Engineer: The surface this binder covers is a patch of strands and a neighbouring loop on the bacterial large ribosomal subunit protein bL21.
The target sequence is: MFAVIKTGGKQYKVQSGDVLRVEKLIAEAGETVQFNEILMLGGDDTVLGSPLVDGAAVQAEVIDQIKGDKVISFVKRRRKHSSQRTRGHRQKLTLVRVTEILSSGGDATGVKAATNKAAPAAAAAE
The starting binder, a 65-residue helical miniprotein, is: GSYEEALEMYKEVKKSAPPEQVEALEAYELEDLKMLAEIAKEEGMYKLYRLVLAMIAYKMIKENQ

The two are predicted to dock like this:
């Protein structure tokens, strides 16, 4: 059984036990969060959302807040400067491990929503 | 041409798909459909894959009109 979640404007196909790098989430390492934006559930039966599957959720444990690896940090400069320039920019990511995929009852779990929006009023306290 | 071909292919594939899947997919954005196509292909969901590809083609052509 797998789920497709949408977080940080990107989509991820996940299964229970998967480890993935998502756009930064507002959570601490060791904290369990829940993705409430589920586009589909797959497996023996396929459930597609319109566009989200009502009541579906994916729970994950935050492993760490990381900076994106500079996998292409080596910038090649040639005689013909191609303009394809990959800088050493660090992308802020959250490493999570999927713990459970719920086909229903996601809003009844009480688990903190996985969000990258600084919706807390604390962000406005700056 | 290509609009009519995409529309015909889309109609053909819709006949064999569950109505609830068709309705759901019509609500998807193009980016989400492209991702779903890749997932359907990886999972061996070939009926869904064909439906999603047809819908992508239809929406891309419609968007360009």
């Amino acid at each position: 059984m797998f789920a497709v979640i949408k977080t940080g404007g990107k989509q991820y196909k996940v299964q229970s036990g998967d480890v993935l790098r998502v756009e930064k989430l507002i959570a601490e390492a060791g904290e369990t969060v829940q993705f409430n934006e589920i586009l589909m559930l797959g497996g023996d039966d396929t459930v597609l959302g319109s566009p989200l599957v009502d009541g579906a959720a994916v729970q994950a444990e935050v492993i760490d807040q990381i900076k994106g690896d500079k996998v292409i940090s080596f910038v090649k400069r040639r005689r013909k400067h191609s303009s394809q320039r990959t800088r050493g920019h660090r992308q802020k990511l959250t490493l999570v491990r999927v713990t459970e995929i719920l086909s229903s009852g996601g809003d009844a779990t009480g688990v903190k929503a996985a969000t990258n929006k600084a919706a807390p009023a604390a962000a406005a306290a700056e | 041409g290509s609009y009519e071909e995409a529309l015909e292919m889309y109609k053909e594939v819709k006949k064999s798909a569950p109505p609830e899947q068709v309705e759901a997919l019509e609500a998807y954005e193009l980016e989400d459909l492209k991702m779903l196509a890749e997932i359907a292909k990886e999972e061996g969901m070939y009926k869904l894959y064909r439906l999603v590809l047809a819908m992508i083609a239809y929406k891309m052509i419609k968007e360009n009109q």
What does that patch offer?

Analyst: The target's strands present hydrophobic Phe2, Val4, Leu39 and Met40 alongside polar Lys6, Gln11 and Lys13, and its loop presents Leu48, Ser50 and Pro51. The binder's third helix lies on the strands and its second meets the loop. All structures and binding outcomes here are computed, not measured. Each variant is compared with the reference, the best design so far, and its mutations carry forward only if it beats that reference.

Engineer: Binder Ala24 touches target Leu48, and binder Ile39 rests on target Phe2, Val4 and Lys13. Would you expect A24N with I39W to destabilise the complex?

Analyst: Yes, the complex is likely destabilised, and no reliable pose emerges. Tryptophan may be too bulky for its site, or asparagine too polar beside a leucine.

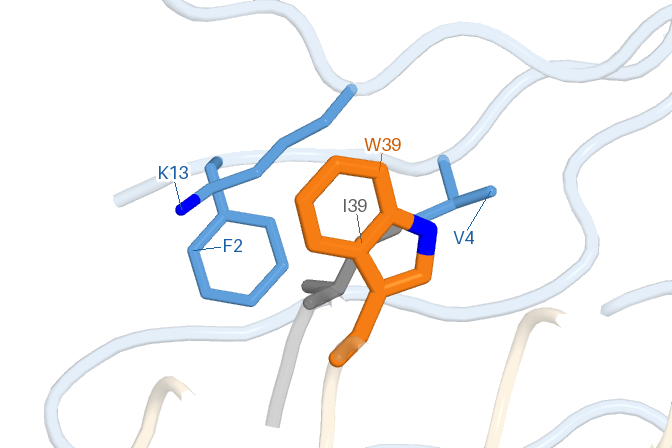
Binder mutation I39W near target Phe2, Val4 and Lys13, with the old side chain gray, the new one orange and target residues blue. These views use one predicted model apiece and draw its polar contacts as dashes; the text goes by what most predictions agree on, which may be fewer bonds.

Engineer: Besides Ile39, binder Met45 also touches target Phe2, as well as Met40. Would ordering I39E with M45L give me a better binder?

Analyst: No, a worse one is predicted, with its placement uncertain. Glutamate could in principle pair with target Lys13, but burying a charge against Phe2 and Val4 probably costs more.

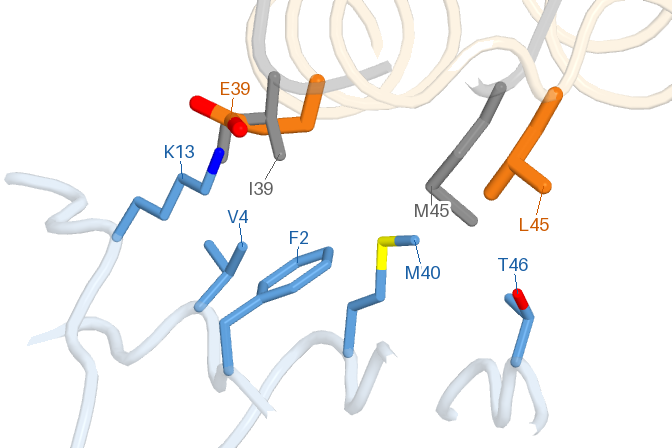
Binder mutations I39E and M45L with target Phe2, Val4, Lys13, Met40 and Thr46.

Engineer: Binder Glu43 touches target Phe2 and forms a salt bridge with Lys13, both neighbours of binder Ile39. Is the I39K, E43A version better than the reference?

Analyst: No, it is predicted to be poorer, and has no trustworthy pose. It puts a positive charge near target Lys13 while removing a negative partner, and either could be responsible.

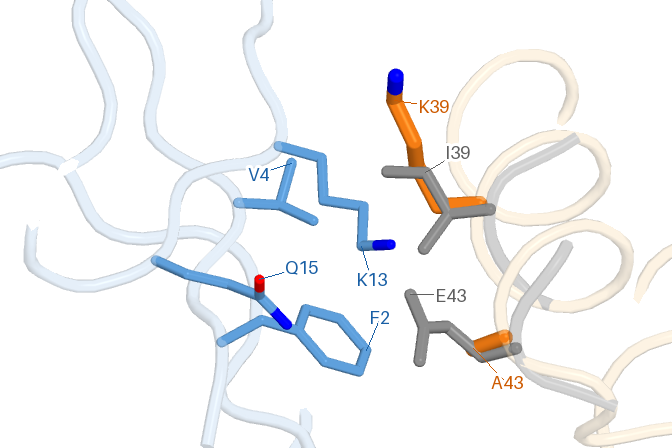
Binder mutations I39K and E43A with target Phe2, Val4, Lys13 and Gln15.

Engineer: Binder Ser16 has no steady target contact, while Met35 lies on target Val4 and Gln11. Would S16Y with M35F hurt how the binder sticks?

Analyst: No, it is predicted to help, and this becomes the reference. Binder Phe35 keeps those contacts and adds target Tyr12 and Lys13. Binder Tyr28 also gains target Gly49, and binder Leu36 gains Val4. The flat ring plausibly covers the strands more fully, though Tyr16, still off the interface, could contribute indirectly.

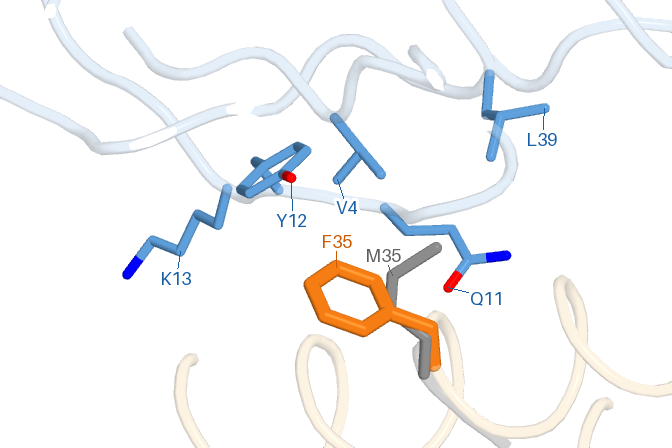
Binder mutation M35F with target Val4, Gln11, Tyr12, Lys13 and Leu39.

Engineer: Judge Q21L, Y28T, L36W and I39D together. Binder Gln21 touches target Leu48, Tyr28 hydrogen-bonds to the backbone of target Leu39 and Gly49, Leu36 covers target Val4 and Met40, and Ile39 covers target Phe2 and Val4. Does binding drop?

Analyst: Yes, predicted binding drops sharply, leaving no dependable pose. A charge again lands on the hydrophobic patch, but so many simultaneous changes prevent assigning blame.

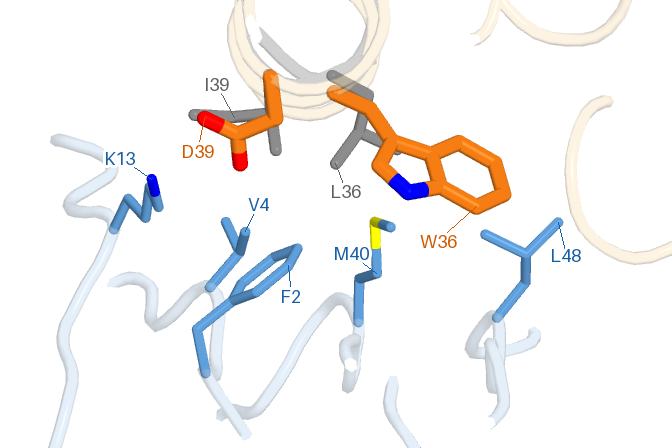
Binder mutations I39D and L36W, laid onto the reference pose, with target Phe2, Val4, Lys13, Met40 and Leu48.

Engineer: Binder Ala27 sits against target Ser50 and Pro51, and Glu31 grazes target Gly9 and Gln11. Would A27K with E31D destabilise the complex?

Analyst: No, stability likely stays about the same, so the reference stands. Binder Lys27 keeps both loop contacts and Asp31 still brushes target Gln11. These look like edge positions, where a charge can face solvent.

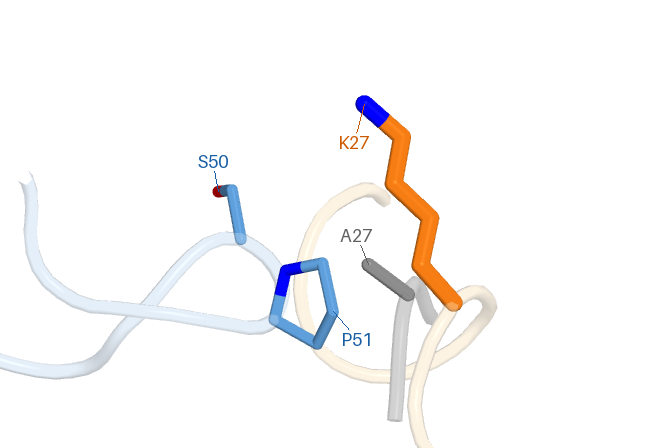
Binder mutation A27K with target Ser50 and Pro51.

Engineer: Would ordering Y28M, I39V, I61A and E63R together improve the binder? Binder Tyr28 has its backbone hydrogen bonds and touches target Pro51, Ile39 sits on its hydrophobic patch, and Ile61 and Glu63 have no steady target contact.

Analyst: Yes, a better binder is predicted, and all four carry forward. Binder Met28 gives up the hydrogen bonds and target Leu39 but retains Gly49 and Pro51. Binder Val39 keeps target Phe2, Val4 and Lys13, while Ala61 and Arg63 stay off the interface. Smaller hydrophobic side chains may let the helices settle closer, since binder Ala24 now reaches target Ser50, but no mutation is isolated.

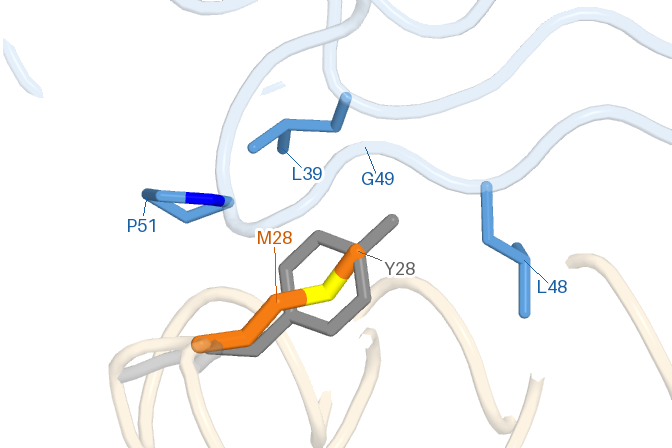
Binder mutation Y28M with target Leu39, Leu48, Gly49 and Pro51.

Engineer: Neither Leu30 nor Ala57 of the binder steadily touches the target. Is the L30I, A57V version better than the reference?

Analyst: Yes, it is predicted to be the better binder and takes over as the reference. Neither new residue engages the target, so contacts do not explain the gain. An effect on the binder's own packing is possible.

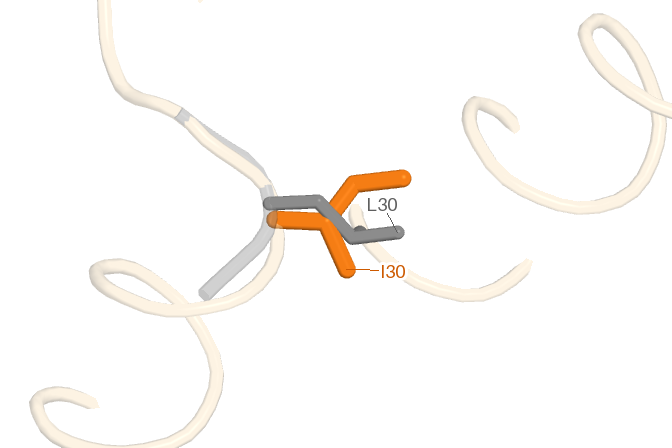
Binder mutation L30I, with no target residue close enough to be drawn.

Engineer: Binder Gln21 leans on target Leu48, and Met55 is off the interface. Would Q21N with M55L hurt binding?

Analyst: No, likely no real effect, and neither is kept. Binder Asn21 still reaches target Leu48, which the binder's own Leu48 now also touches, and binder Leu55 stays clear. The shorter amide seems sufficient here.

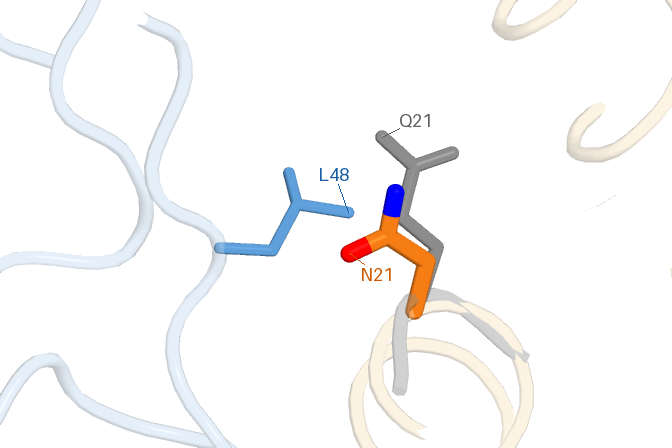
Binder mutation Q21N with target Leu48.

Engineer: Judge F35I, E42D, E43A and M45A. Binder Phe35 spans target Val4 and Gln11 through Lys13, Glu42 and Glu43 pair with target Lys13, and Met45 touches target Phe2 and Met40. Does binding drop?

Analyst: Yes, it is predicted to fall steeply, with no credible pose. Removing the ring, shortening one acid, deleting the other and trimming the methionine probably strips too much from the strands at once.

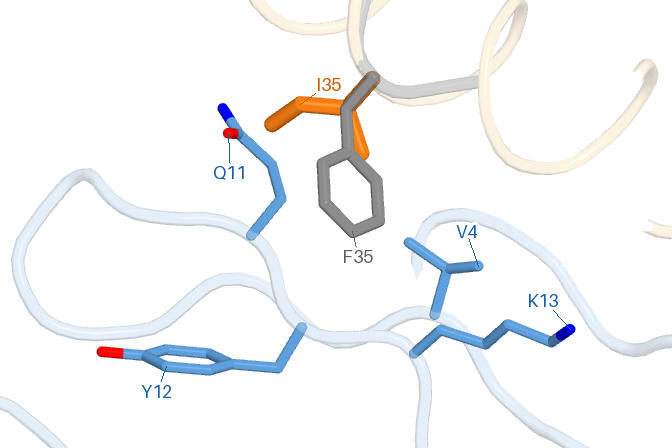
Binder mutation F35I, laid onto the reference pose, with target Val4, Gln11, Tyr12 and Lys13.

Engineer: Binder Lys34 and Ala40 make no steady contact with the target. Would you expect K34R with A40F to destabilise the complex?

Analyst: No, the complex is likely stabilised, making this the new reference. Binder Phe40 reaches target Met40 and Leu48, while binder Met45 lets go of target Phe2 and Met40. The ring plausibly fills a hydrophobic gap between strand and loop. Binder Arg34 makes no steady contact, though its share is untested.

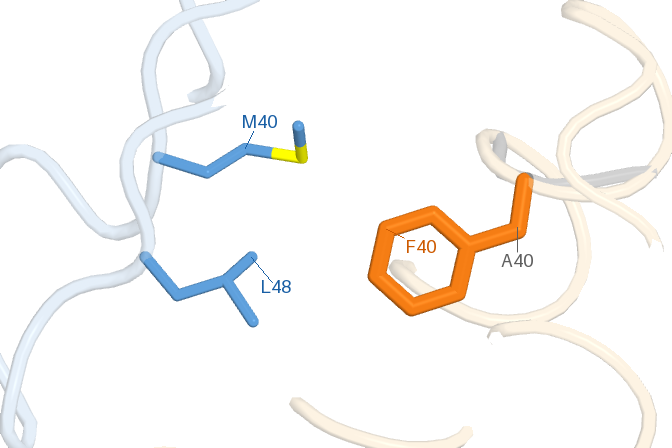
Binder mutation A40F with target Met40 and Leu48.

Engineer: Would ordering A27G, E31D, D32S and L48M improve things? Binder Asp32 forms a salt bridge with target Lys6 and a hydrogen bond with Gln11. Binder Ala27 rests on target Ser50 and Pro51, while binder Glu31 and Leu48 only skim the target.

Analyst: No, a worse binder is predicted. Binder Ser32 keeps the hydrogen bond but loses the salt bridge, Gly27 hardly reaches target Pro51, and Asp31 and Met48 remain marginal. The missing charge is a likely cause, although glycine may also loosen the helix.

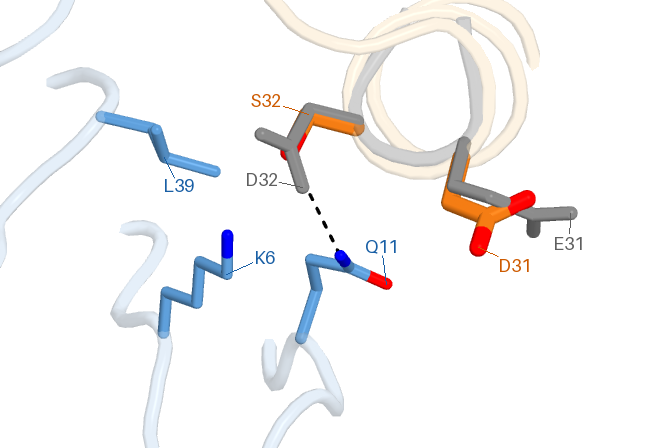
Binder mutations D32S and E31D with target Lys6, Gln11 and Leu39.

Engineer: Binder Phe35 lies across the strands, and Glu42 pairs with target Lys13. Does the F35W, E42P version beat the reference?

Analyst: No, it is predicted to be far poorer. Binder Trp35 touches the same residues as the phenylalanine, but Pro42 loses the salt bridge. Proline also disrupts helical hydrogen bonding, making it the stronger suspect without clearing tryptophan.

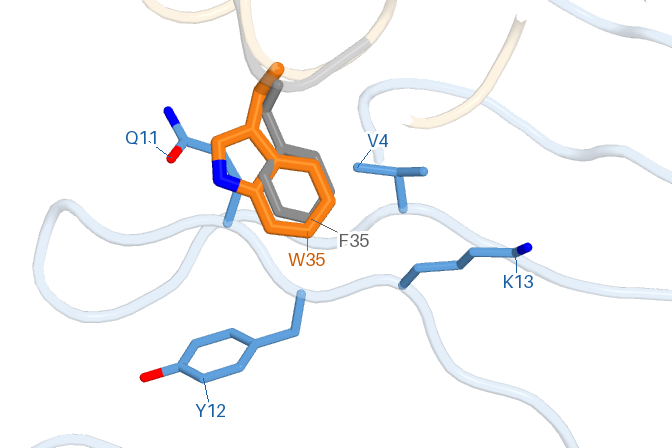
Binder mutation F35W with target Val4, Gln11, Tyr12 and Lys13.

Engineer: Binder Gln21 and Leu25 both press against target Leu48. Would Q21N with L25K hurt how it sticks?

Analyst: Yes, it is predicted to hurt badly. Neither new residue holds the target, binder Ala24 loses target Leu48, and binder Ala27 loses Ser50. Since Q21N was tolerated earlier, the likelier cause is lysine replacing a hydrophobic partner of target Leu48.

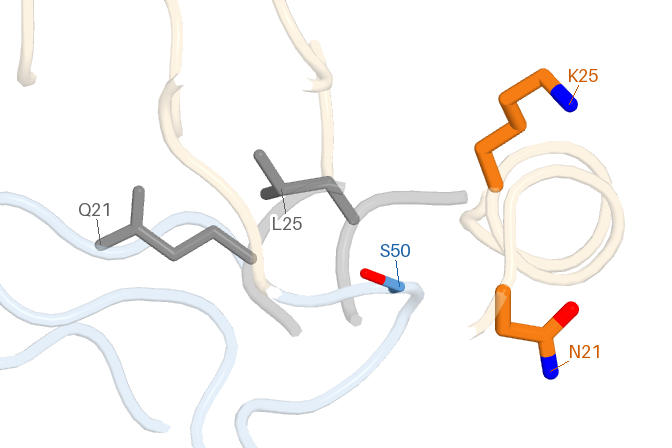
Binder mutations L25K and Q21N with target Ser50, the old binder laid onto the new pose.

Engineer: Judge A24V, D32K, L36A and E43Y. Binder Ala24 touches target Leu48 and Ser50, Leu36 covers target Val4 and Met40, and Asp32 and Glu43 pair with target Lys6 and Lys13 respectively. Does binding drop?

Analyst: Yes, a large drop is predicted, and no convincing pose remains. Binder Lys32 would be expected to repel target Lys6, while the other mutations remove an acid and alter hydrophobic packing. Their effects cannot be separated.

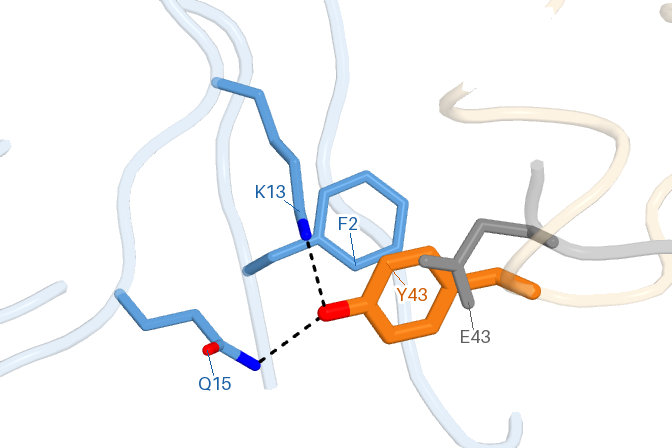
Binder mutation E43Y with target Phe2, Lys13 and Gln15.

Engineer: Binder Ala27 meets target Ser50 and Pro51, and Asp32 engages target Lys6, Gln11 and Leu39. Would A27Q with D32Q destabilise the complex?

Analyst: Yes, it is likely destabilised a great deal. Binder Gln32 touches target Gln11 and Leu39 but forms neither the salt bridge nor the hydrogen bond, and Gln27 loses target Pro51. Position 27 accepted a long lysine earlier, so losing the aspartate probably matters more.

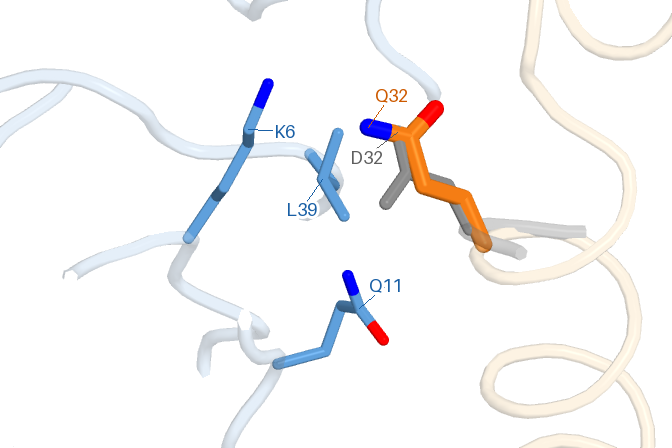
Binder mutation D32Q with target Lys6, Gln11 and Leu39.

Engineer: Binder Glu31 just brushes target Gln11, and Leu53 has no steady target contact. Would ordering E31D with L53K give me a better binder?

Analyst: No, an equivalent one is predicted, so the reference stays. Binder Asp31 remains peripheral and Lys53 stays clear, though binder Ala24 slips off target Leu48. Neither mutated position seems to bear much load.

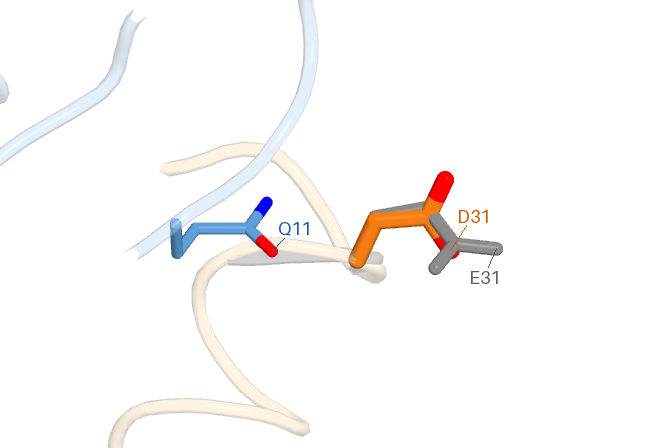
Binder mutation E31D with target Gln11.

Engineer: Is a version with E8R, Q21H, A27H and M28W better? Binder Glu8 is off the interface, Gln21 touches target Leu48, Ala27 touches target Ser50 and Pro51, and Met28 touches target Gly49 and Pro51.

Analyst: No, it is predicted to be poorer. Binder Trp28 touches target Leu39 and Pro51 and hydrogen-bonds to the Gly49 backbone. Binder His21 keeps target Leu48, but His27 loses Pro51 and binder Leu36 loses Val4. The added bulk may shift the helices, so a new hydrogen bond need not mean a gain.

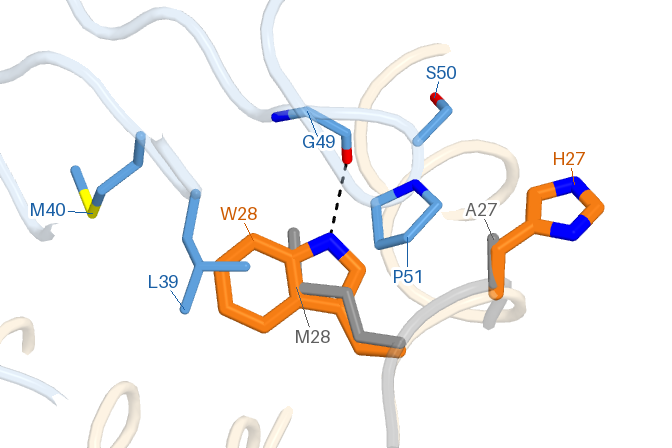
Binder mutations M28W and A27H with target Leu39, Met40, Gly49, Ser50 and Pro51.

Engineer: Binder Ala27 rests on target Ser50 and Pro51, and Leu36 on target Val4 and Met40. Would A27Y with L36Q hurt binding?

Analyst: Yes, it is predicted to hurt severely. Binder Tyr27 keeps both loop contacts, whereas Gln36 retains target Met40 but loses Val4. A polar amide amid hydrophobic residues is the likelier problem, though the tyrosine may contribute.

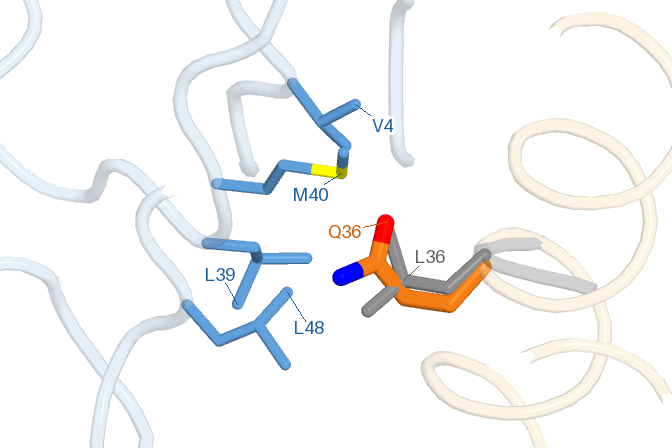
Binder mutation L36Q with target Val4, Leu39, Met40 and Leu48.

Engineer: Which design comes out best overall?

Analyst: The one carrying S16Y, Y28M, L30I, K34R, M35F, I39V, A40F, A57V, I61A and E63R. It is predicted to bind far better than the start, with a confidently modelled interface.
Its sequence is: GSYEEALEMYKEVKKYAPPEQVEALEAMEIEDLRFLAEVFKEEGMYKLYRLVLAMIVYKMAKRNQ

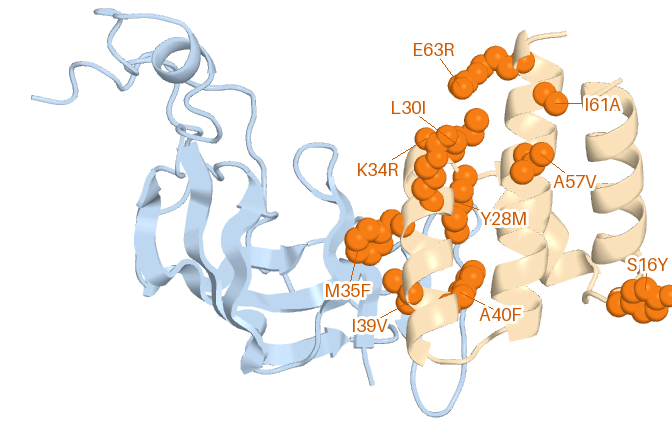
The whole final complex, with the target pale blue, the binder pale orange and side chains that differ from the start as orange spheres.

Engineer: So what does this target want from a binder?

Analyst: The predictions favor a hydrophobic centre on the strands: binder Phe35 over target Val4 and Gln11 through Lys13, Leu36 on target Val4 and Met40, a compact branched residue such as Val39 on target Phe2 and Val4, and Phe40 bridging target Met40 and Leu48. Along the loop, they favor binder Leu25 against target Leu48 and Met28 against target Gly49 and Pro51.

They also favor acids around that centre, with binder Asp32 and Glu29 pairing with target Lys6, and Glu42 and Glu43 with target Lys13. Binder positions 21, 27 and 31 tolerate some substitution. Because mutations came in groups, the cautions are inferences: avoid charge or great bulk at binder position 39, polar residues at 25 and 36, loss of the acid at 32, and proline in the helix that lies on the strands.